The starting design is a 71-residue minibinder with three helices. It lays its second helix against strands and loops of the target, a DUF3024 domain-containing protein from Planctomycetia.

Target sequence: MKSSKSGGRKSSGSGKGQGGAVAAPRPVILDFVQNRIAAYDGMMGGGVGVRKDRHGYTLFREDCGEPLARLRPQADGRFAVLYWNVFNERWRSVGDFGDVVLTLDDALEYIAKDPMDCFWR

Starting binder: MLREIFRKIKKLVAEIAKNNGDPLIKDLIRNRAAKEAKRLYEEGVDPEEILRQAKELIKKLEKKFLKLKNQ

Backbone model:
């Protein structure tokens, strides 16, 4: 019977959505946001990776690993948009009043347009 | 050393943009110049050439941000 089961690597069919736990029906995403970021990146030509951790969603350039932006979820469902500051070695806000807080789609557009020239270069 | 280059970039921004920009804009200019300097440093570019390029980049960024304000 072991050969008919094809091994652990092949438990892929349902594993992605359920791999770690009995999640709440609301998919905290199991990557809704991450999937949206990846889809937006693909539409724009690719090259941006995304990872999720306790700080939010960190975007980075795949070719060099350099940080690009961070999206920090807010209680109201929007995201604070941050850039990496190399002097302080910290993520910092880009807005005139400290914070740029936008919906996910608006935040992705803001990063792509990069009006303050602080994400891509 | 890269830290010395960063200190000199901070001084260049203070000189070039001393009459302009709120502190946030200067911080963004400084950070952008530092990121480029780090890239050049890792490529082995001579520190004096790094700083020459940083000076030109800082001037360019100040002009860019002035244009954005005037829109």
């Amino acid at each position: 019977m072991k050969s008919s089961k094809s091994g652990g690597r092949k438990s892929s069919g349902s594993g992605k959505g359920q791999g770690g736990a009995v999640a709440a029906p609301r998919p905290v995403i199991l990557d809704f946001v991450q999937n949206r970021i990846a889809a937006y990146d693909g539409m724009m030509g690719g090259g941006v990776g995304v990872r999720k951790d306790r700080h939010g969603y960190t975007l980075f350039r795949e070719d060099c690993g350099e940080p690009l932006a961070r999206l920090r979820p807010q209680a109201d469902g929007r995201f604070a948009v941050l850039y990496w500051n190399v002097f302080n070695e910290r993520w910092r806000s880009v807005g005139d009043f400290g914070d740029v807080v936008l919906t996910l789609d608006d935040a992705l557009e803001y990063i792509a347009k990069d009006p303050m020239d602080c994400f891509w270069r | 050393m890269l830290r010395e280059i960063f200190r000199k970039i901070k001084k260049l921004v203070a000189e070039i943009a001393k009459n302009n920009g709120d502190p946030l804009i200067k911080d963004l200019i400084r950070n952008r110049a530092a990121k480029e300097a780090k890239r050049l440093y890792e490529e082995g570019v001579d520190p004096e050439e790094i700083l020459r390029q940083a000076k030109e980049l800082i001037k360019k960024l100040e002009k860019k941000f002035l244009k954005l304000k005037n829109q």

Every structure and binding outcome here is computed, and none was measured. In the middle of the interface, binder N31 rests against target Y83 and N85 and hydrogen-bonds to the backbone of target W84 and V86. Helix 1 reaches target V86 and F87, while helix 3 meets target M116 and D117. Each mutant changes binder positions in the working design, the best one so far.

Q: Do D to P at position 27 and R to P at position 32 undermine the starting design?

A: Yes, predicted binding falls, and no reliable pose emerges. Binder D27 had hydrogen-bonded to target Y83 and N85 and paired with target R92, while binder R32 lay against target R121. Proline cannot supply those polar bonds and probably distorts helix 2.

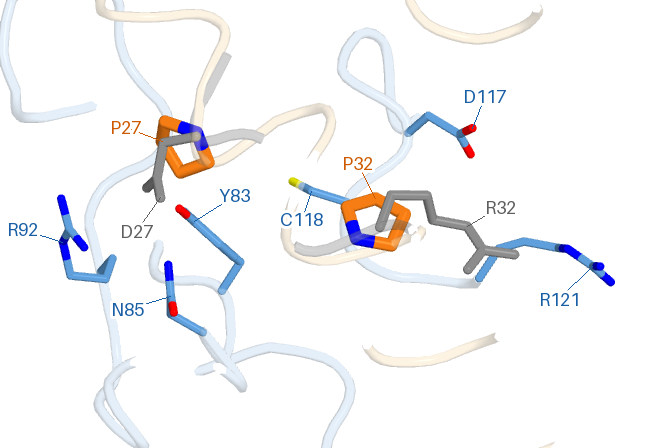
D to P at position 27 and R to P at position 32, overlaid on the earlier pose, with old side chains gray, new ones orange, and target residues including Y83, N85, R92 and R121 blue. In every panel, a dashed line is a polar contact in that particular model; a bond that most other predictions lack is treated as absent in the text.

Q: Consider L to M at position 24 and A to W at position 34. Do they raise, lower or preserve binding?

A: They lower it in the prediction, leaving the binder's placement uncertain. On helix 2, L24 had touched target G95, and A34 target F87. Tryptophan may be too large for alanine's place, though its effect is not isolated.

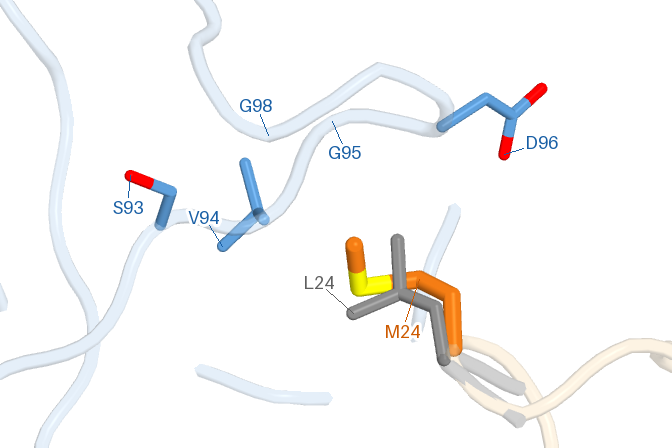
L to M at position 24, overlaid on the earlier pose near target V94, G95 and D96.

Q: Would L to H at position 24 with L to I at position 61 make binding weaker or stronger?

A: Stronger, the model suggests, and both changes enter the working design. Where leucine met only target G95, histidine lies along target V94, G95 and D96 and hydrogen-bonds to the V94 backbone. A polar ring plausibly suits this loop's exposed backbone. On helix 3, position 61 loses its steady contact with target D117, while on helix 1, K10 gains one with target F87.

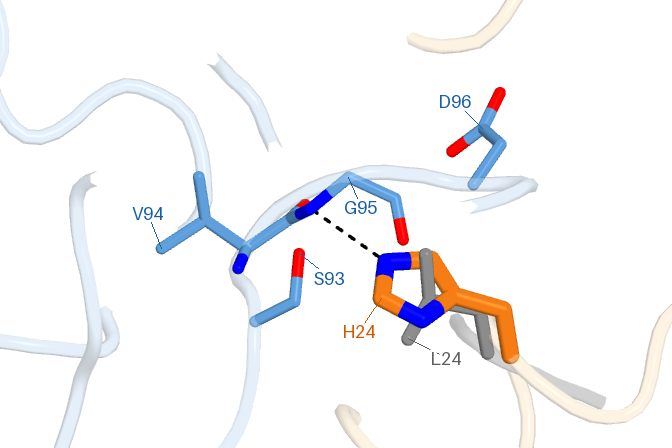
L to H at position 24, beside target V94, G95 and D96.

Q: Do A to M at position 34 and K to E at position 35 undermine what the working design does well?

A: Yes, predicted binding drops sharply, with no dependable pose. Methionine may crowd target F87, which alanine had touched. Binder K35 had rested against target V86 and R121, and the shorter, acidic glutamate may fill that space poorly.

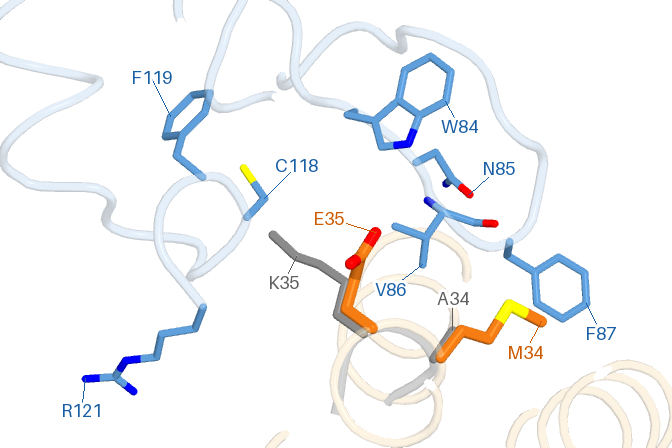
A to M at position 34 and K to E at position 35, overlaid on the earlier pose near target V86, F87 and R121.

Q: Take N to Y at position 31 and F to I at position 65. Is binding raised, lowered or preserved?

A: Greatly lowered, according to the model, which cannot place the binder reliably. Tyrosine probably cannot reproduce the compact asparagine's hydrogen bond to the target V86 backbone. Helix 3 also gives up the ring that covered target M116 and D117.

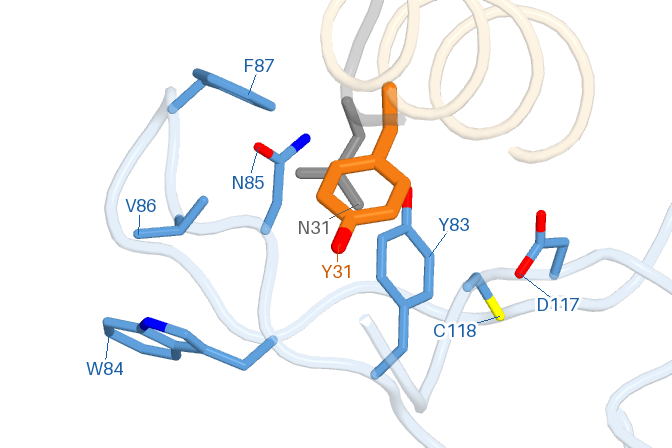
N to Y at position 31, beside target Y83, N85 and V86.

Q: Would a mutant with D to L at position 27 and K to T at position 64 bind more weakly or more strongly?

A: Much more weakly, by prediction, and its pose is uncertain. Leucine cannot keep aspartate's hydrogen bonds to target Y83 and N85, and threonine lacks the charge that linked helix 3 to target D117. Either loss could matter.

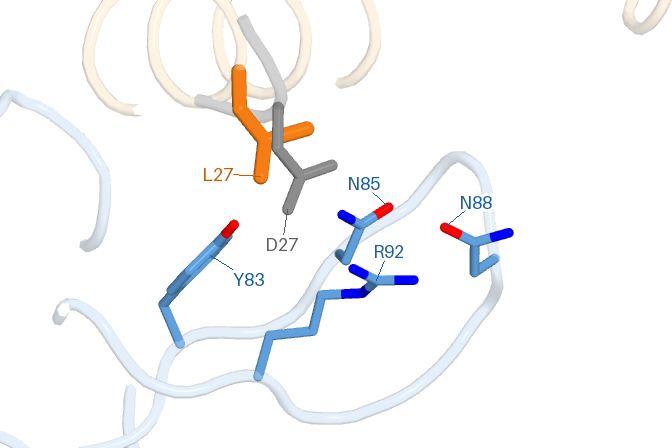
D to L at position 27, beside target Y83, N85 and R92.

Q: Do R to F at position 32, L to M at position 68 and K to A at position 69 undermine the working design?

A: Yes, severely in the model, which finds no convincing pose. Binder R32 had lain against target D117 and R121, binder L68 against target M116, and binder K69 had paired with target D96. Removing positive charges near these aspartates may explain the drop.

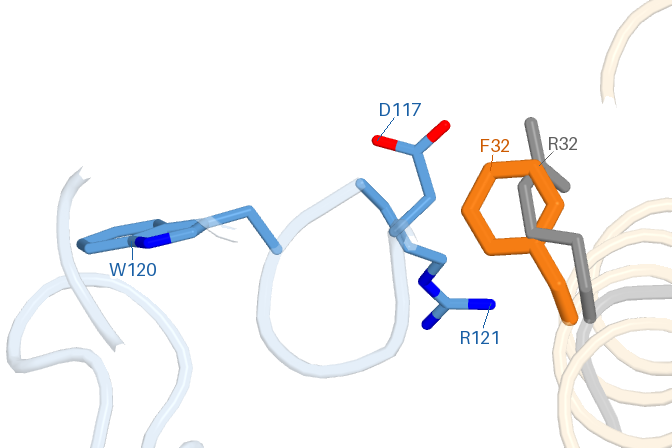
R to F at position 32, beside target D117, W120 and R121.

Q: Consider K to F at position 35 and L to V at position 68. Do they raise, lower or preserve binding?

A: They lower predicted binding steeply and leave the pose unresolved. A rigid ring may not fit where flexible lysine met target V86 and R121, and valine may fall short of target M116.

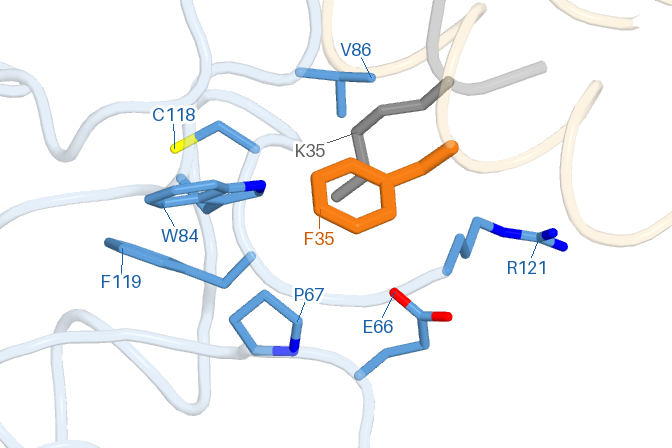
K to F at position 35, beside target V86, C118, F119 and R121.

Q: Would F to I at position 6, I to V at position 25 and F to N at position 65 weaken or strengthen binding?

A: They are expected to weaken it greatly, and no trustworthy pose remains. Binder F6 had covered target V86 and F87, and binder F65 target M116 and D117. Losing these rings seems a likelier cause than shortening binder I25, which only grazed target M116.

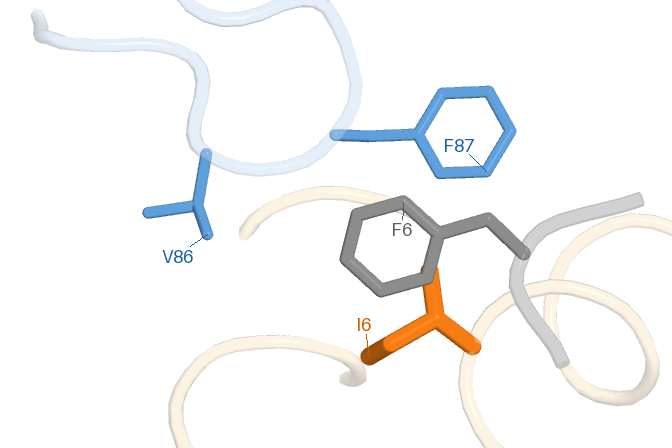
F to I at position 6, beside target V86 and F87.

Q: Do D to S at position 22, R to A at position 30 and E to D at position 62 undermine the working design?

A: No, they build on its predicted binding, and all are kept. Serine removes a negative charge from a binder loop near target D96, probably easing repulsion. Alanine still touches target F87, so arginine's length seems unnecessary. Position 62 has no lasting contact before or after, while binder K64 gains a hydrogen bond to the target P115 backbone.

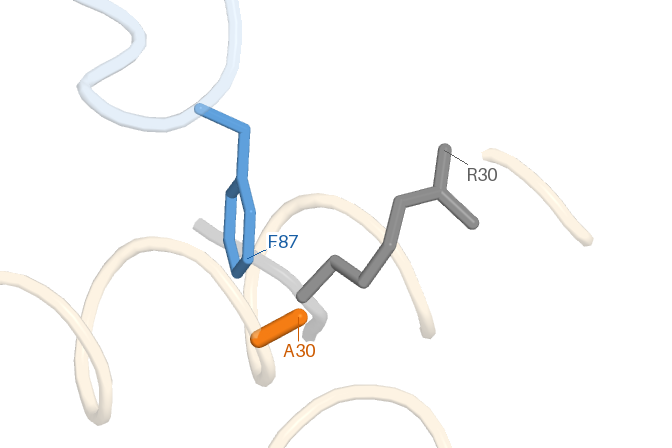
R to A at position 30, beside target F87.

Q: Take N to S at position 31 and R to Y at position 32. Is binding raised, lowered or preserved?

A: Computed binding is far lower, without a settled pose. Serine may be too short to reach the backbone of target W84 and V86 as asparagine did. Tyrosine replaces an arginine that touched target D117 and hydrogen-bonded to the target R121 backbone.

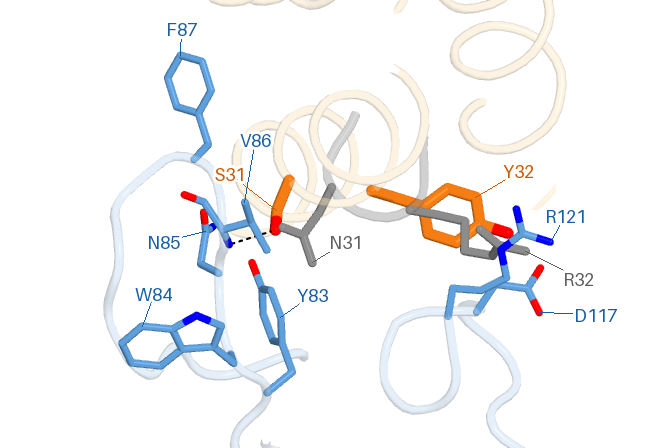
N to S at position 31 and R to Y at position 32, beside target W84, V86, D117 and R121.

Q: Would A to G at position 34 with E to K at position 42 make binding weaker or stronger?

A: Stronger, by prediction, and both changes carry forward. Position 42 on helix 2 had held a negative charge near target E66, and lysine turns that likely repulsion into a salt bridge. Glycine only brushes target V86 and F87, where alanine sat against F87. The charge reversal is the more obvious explanation, but it is not tested alone.

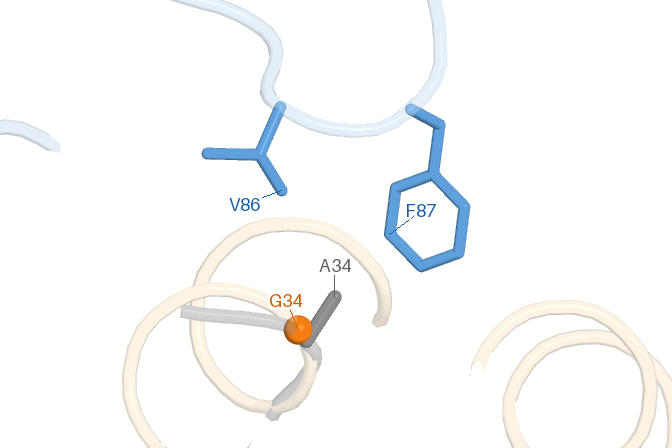
A to G at position 34, beside target V86 and F87.

Q: Do R to D at position 7, K to I at position 10 and L to M at position 68 undermine the working design?

A: No, modelled binding roughly keeps pace, though the changes are not adopted. Position 7 has no steady contact either way, and isoleucine meets target F87 as lysine did. Methionine skims target P115, as leucine did, and also M116.

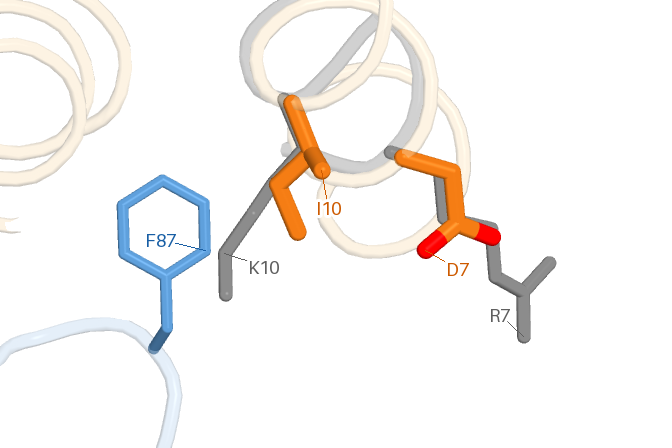
R to D at position 7 and K to I at position 10, with target F87.

Q: Consider A to L at position 30, R to Y at position 32 and G to Y at position 34. Do they raise, lower or preserve binding?

A: They lower it drastically in the prediction, and the pose is unclear. Bulky side chains replace small ones beside target F87 and probably crowd it. The arginine that bonded to the target R121 backbone is also gone.

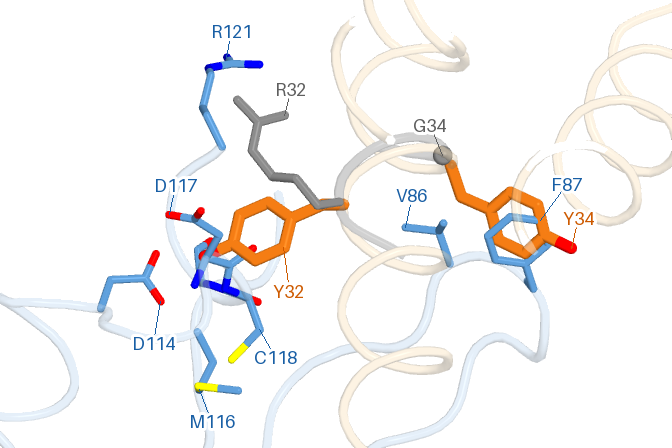
R to Y at position 32 and G to Y at position 34, overlaid on the earlier pose near target V86, F87, D117 and R121.

Q: Would F to Y at position 6, N to H at position 31 and I to L at position 61 weaken or strengthen binding?

A: They are predicted to weaken it greatly. Tyrosine keeps contact with target F87 but loses V86, and binder R32 loses its bond to the target R121 backbone. Yet histidine retains asparagine's backbone bonds and adds one to target C118, other contacts appear along helix 2, and position 61 still grazes target D117. The contacts do not explain so large a fall.

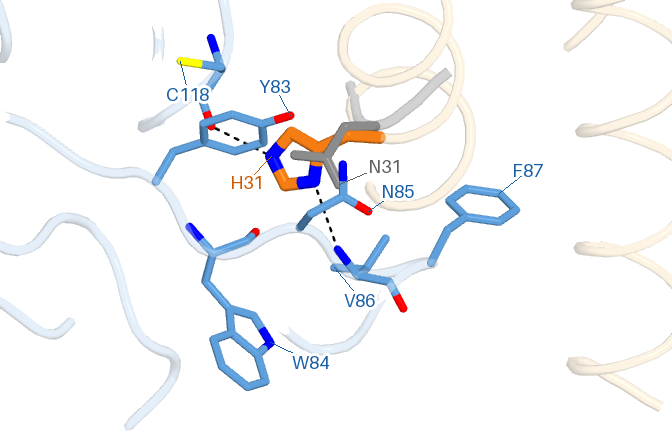
N to H at position 31, beside target W84, V86 and C118.

Q: Do H to F at position 24, D to E at position 27 and R to E at position 32 undermine the working design?

A: Yes, computed binding is much worse, even though the glutamates form salt bridges with target R92 and R121, respectively. Phenylalanine covers the same loop as histidine but cannot hydrogen-bond to target V94. Bonds from binder positions 32 and 64 to the backbone of target R121 and P115 also vanish, and these losses may outweigh the new charge pairs.

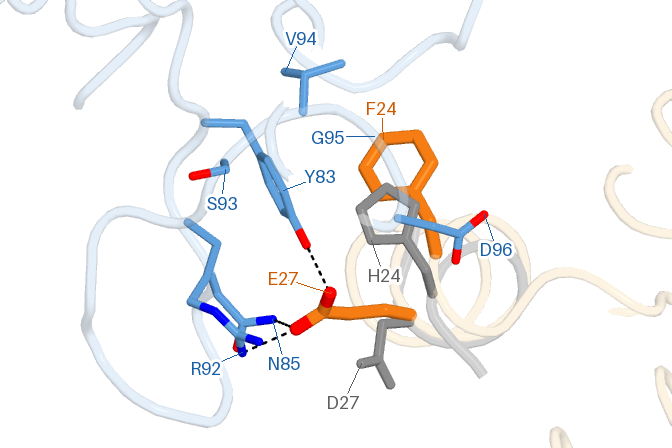
H to F at position 24 and D to E at position 27, beside target N85, R92, V94 and D96.

Q: Take D to W at position 27, N to F at position 31 and R to D at position 39. Is binding raised, lowered or preserved?

A: Lowered by a wide margin in the model, with no credible pose. Phenylalanine cannot make asparagine's bonds to target W84 and V86, and tryptophan adds bulk where aspartate lightly touched target Y83. Any relief from removing a positive charge beside target R121 appears too small to compensate.

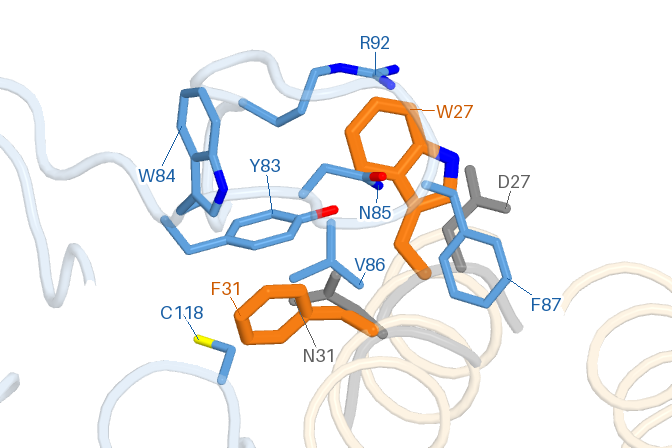
D to W at position 27 and N to F at position 31, overlaid on the earlier pose near target Y83, N85, V86 and R92.

Q: Would K to E at position 10, R to F at position 39 and I to K at position 61 make binding weaker or stronger?

A: Stronger, the model predicts, and all are kept. Phenylalanine lies against target R121 without arginine's like charge, and binder E36 now pairs with R121. Lysine forms a salt bridge with target D117, which isoleucine scarcely reached, and position 10 still meets target F87. These gains apparently outweigh looser packing of binder H24 against target V94 and the loss of binder R32's bond to the target backbone.

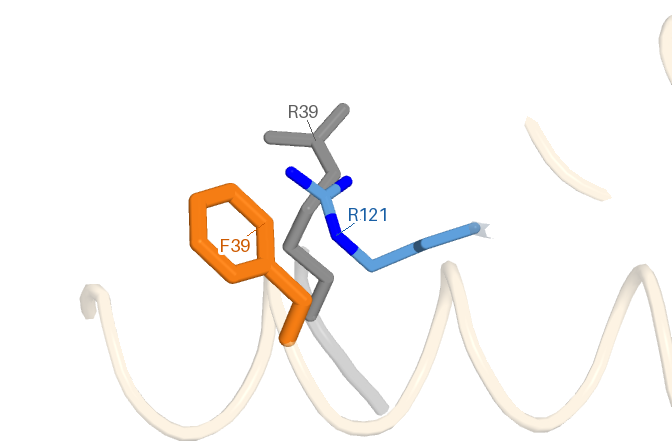
R to F at position 39, beside target R121.

That mutant is the best design overall, with a confidently modelled interface and far better predicted binding than the start. It carries E10, S22, H24, A30, G34, F39, K42, K61 and D62.

Final binder: MLREIFRKIEKLVAEIAKNNGSPHIKDLIANRAGKEAKFLYKEGVDPEEILRQAKELIKKKDKKFLKLKNQ

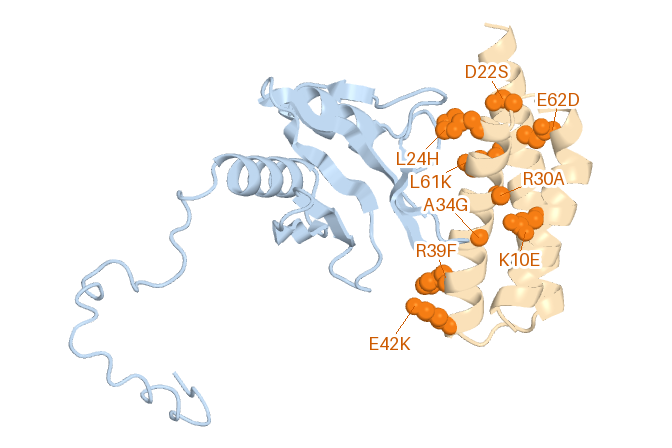
The final complex, with the target pale blue, the binder pale orange, and side chains that differ from the start as orange spheres.

Because changes always come in groups, preferences at single positions are inferences. The predictions favor polar binder side chains that bond to the target's backbone: N31 to W84 and V86, H24 to V94, K35 to C118 and F119, and K64 to P115. Around these, they favor nonpolar cover, with binder F6 on target V86 and F87, binder L28 and F65 on target M116, and small residues at binder positions 30 and 34. They also favor matched charges: binder K42 opposite target E66, binder K61 and K64 by target D117, binder E36 and uncharged F39 by target R121, and neutral binder S22 near target D96.

The predictions argue against prolines in helix 2, bulk at binder position 34, and giving up the phenylalanines at binder positions 6 and 65. Every mutant that replaces binder D27, N31, R32 or K35 is predicted to bind worse, even when it gains contacts.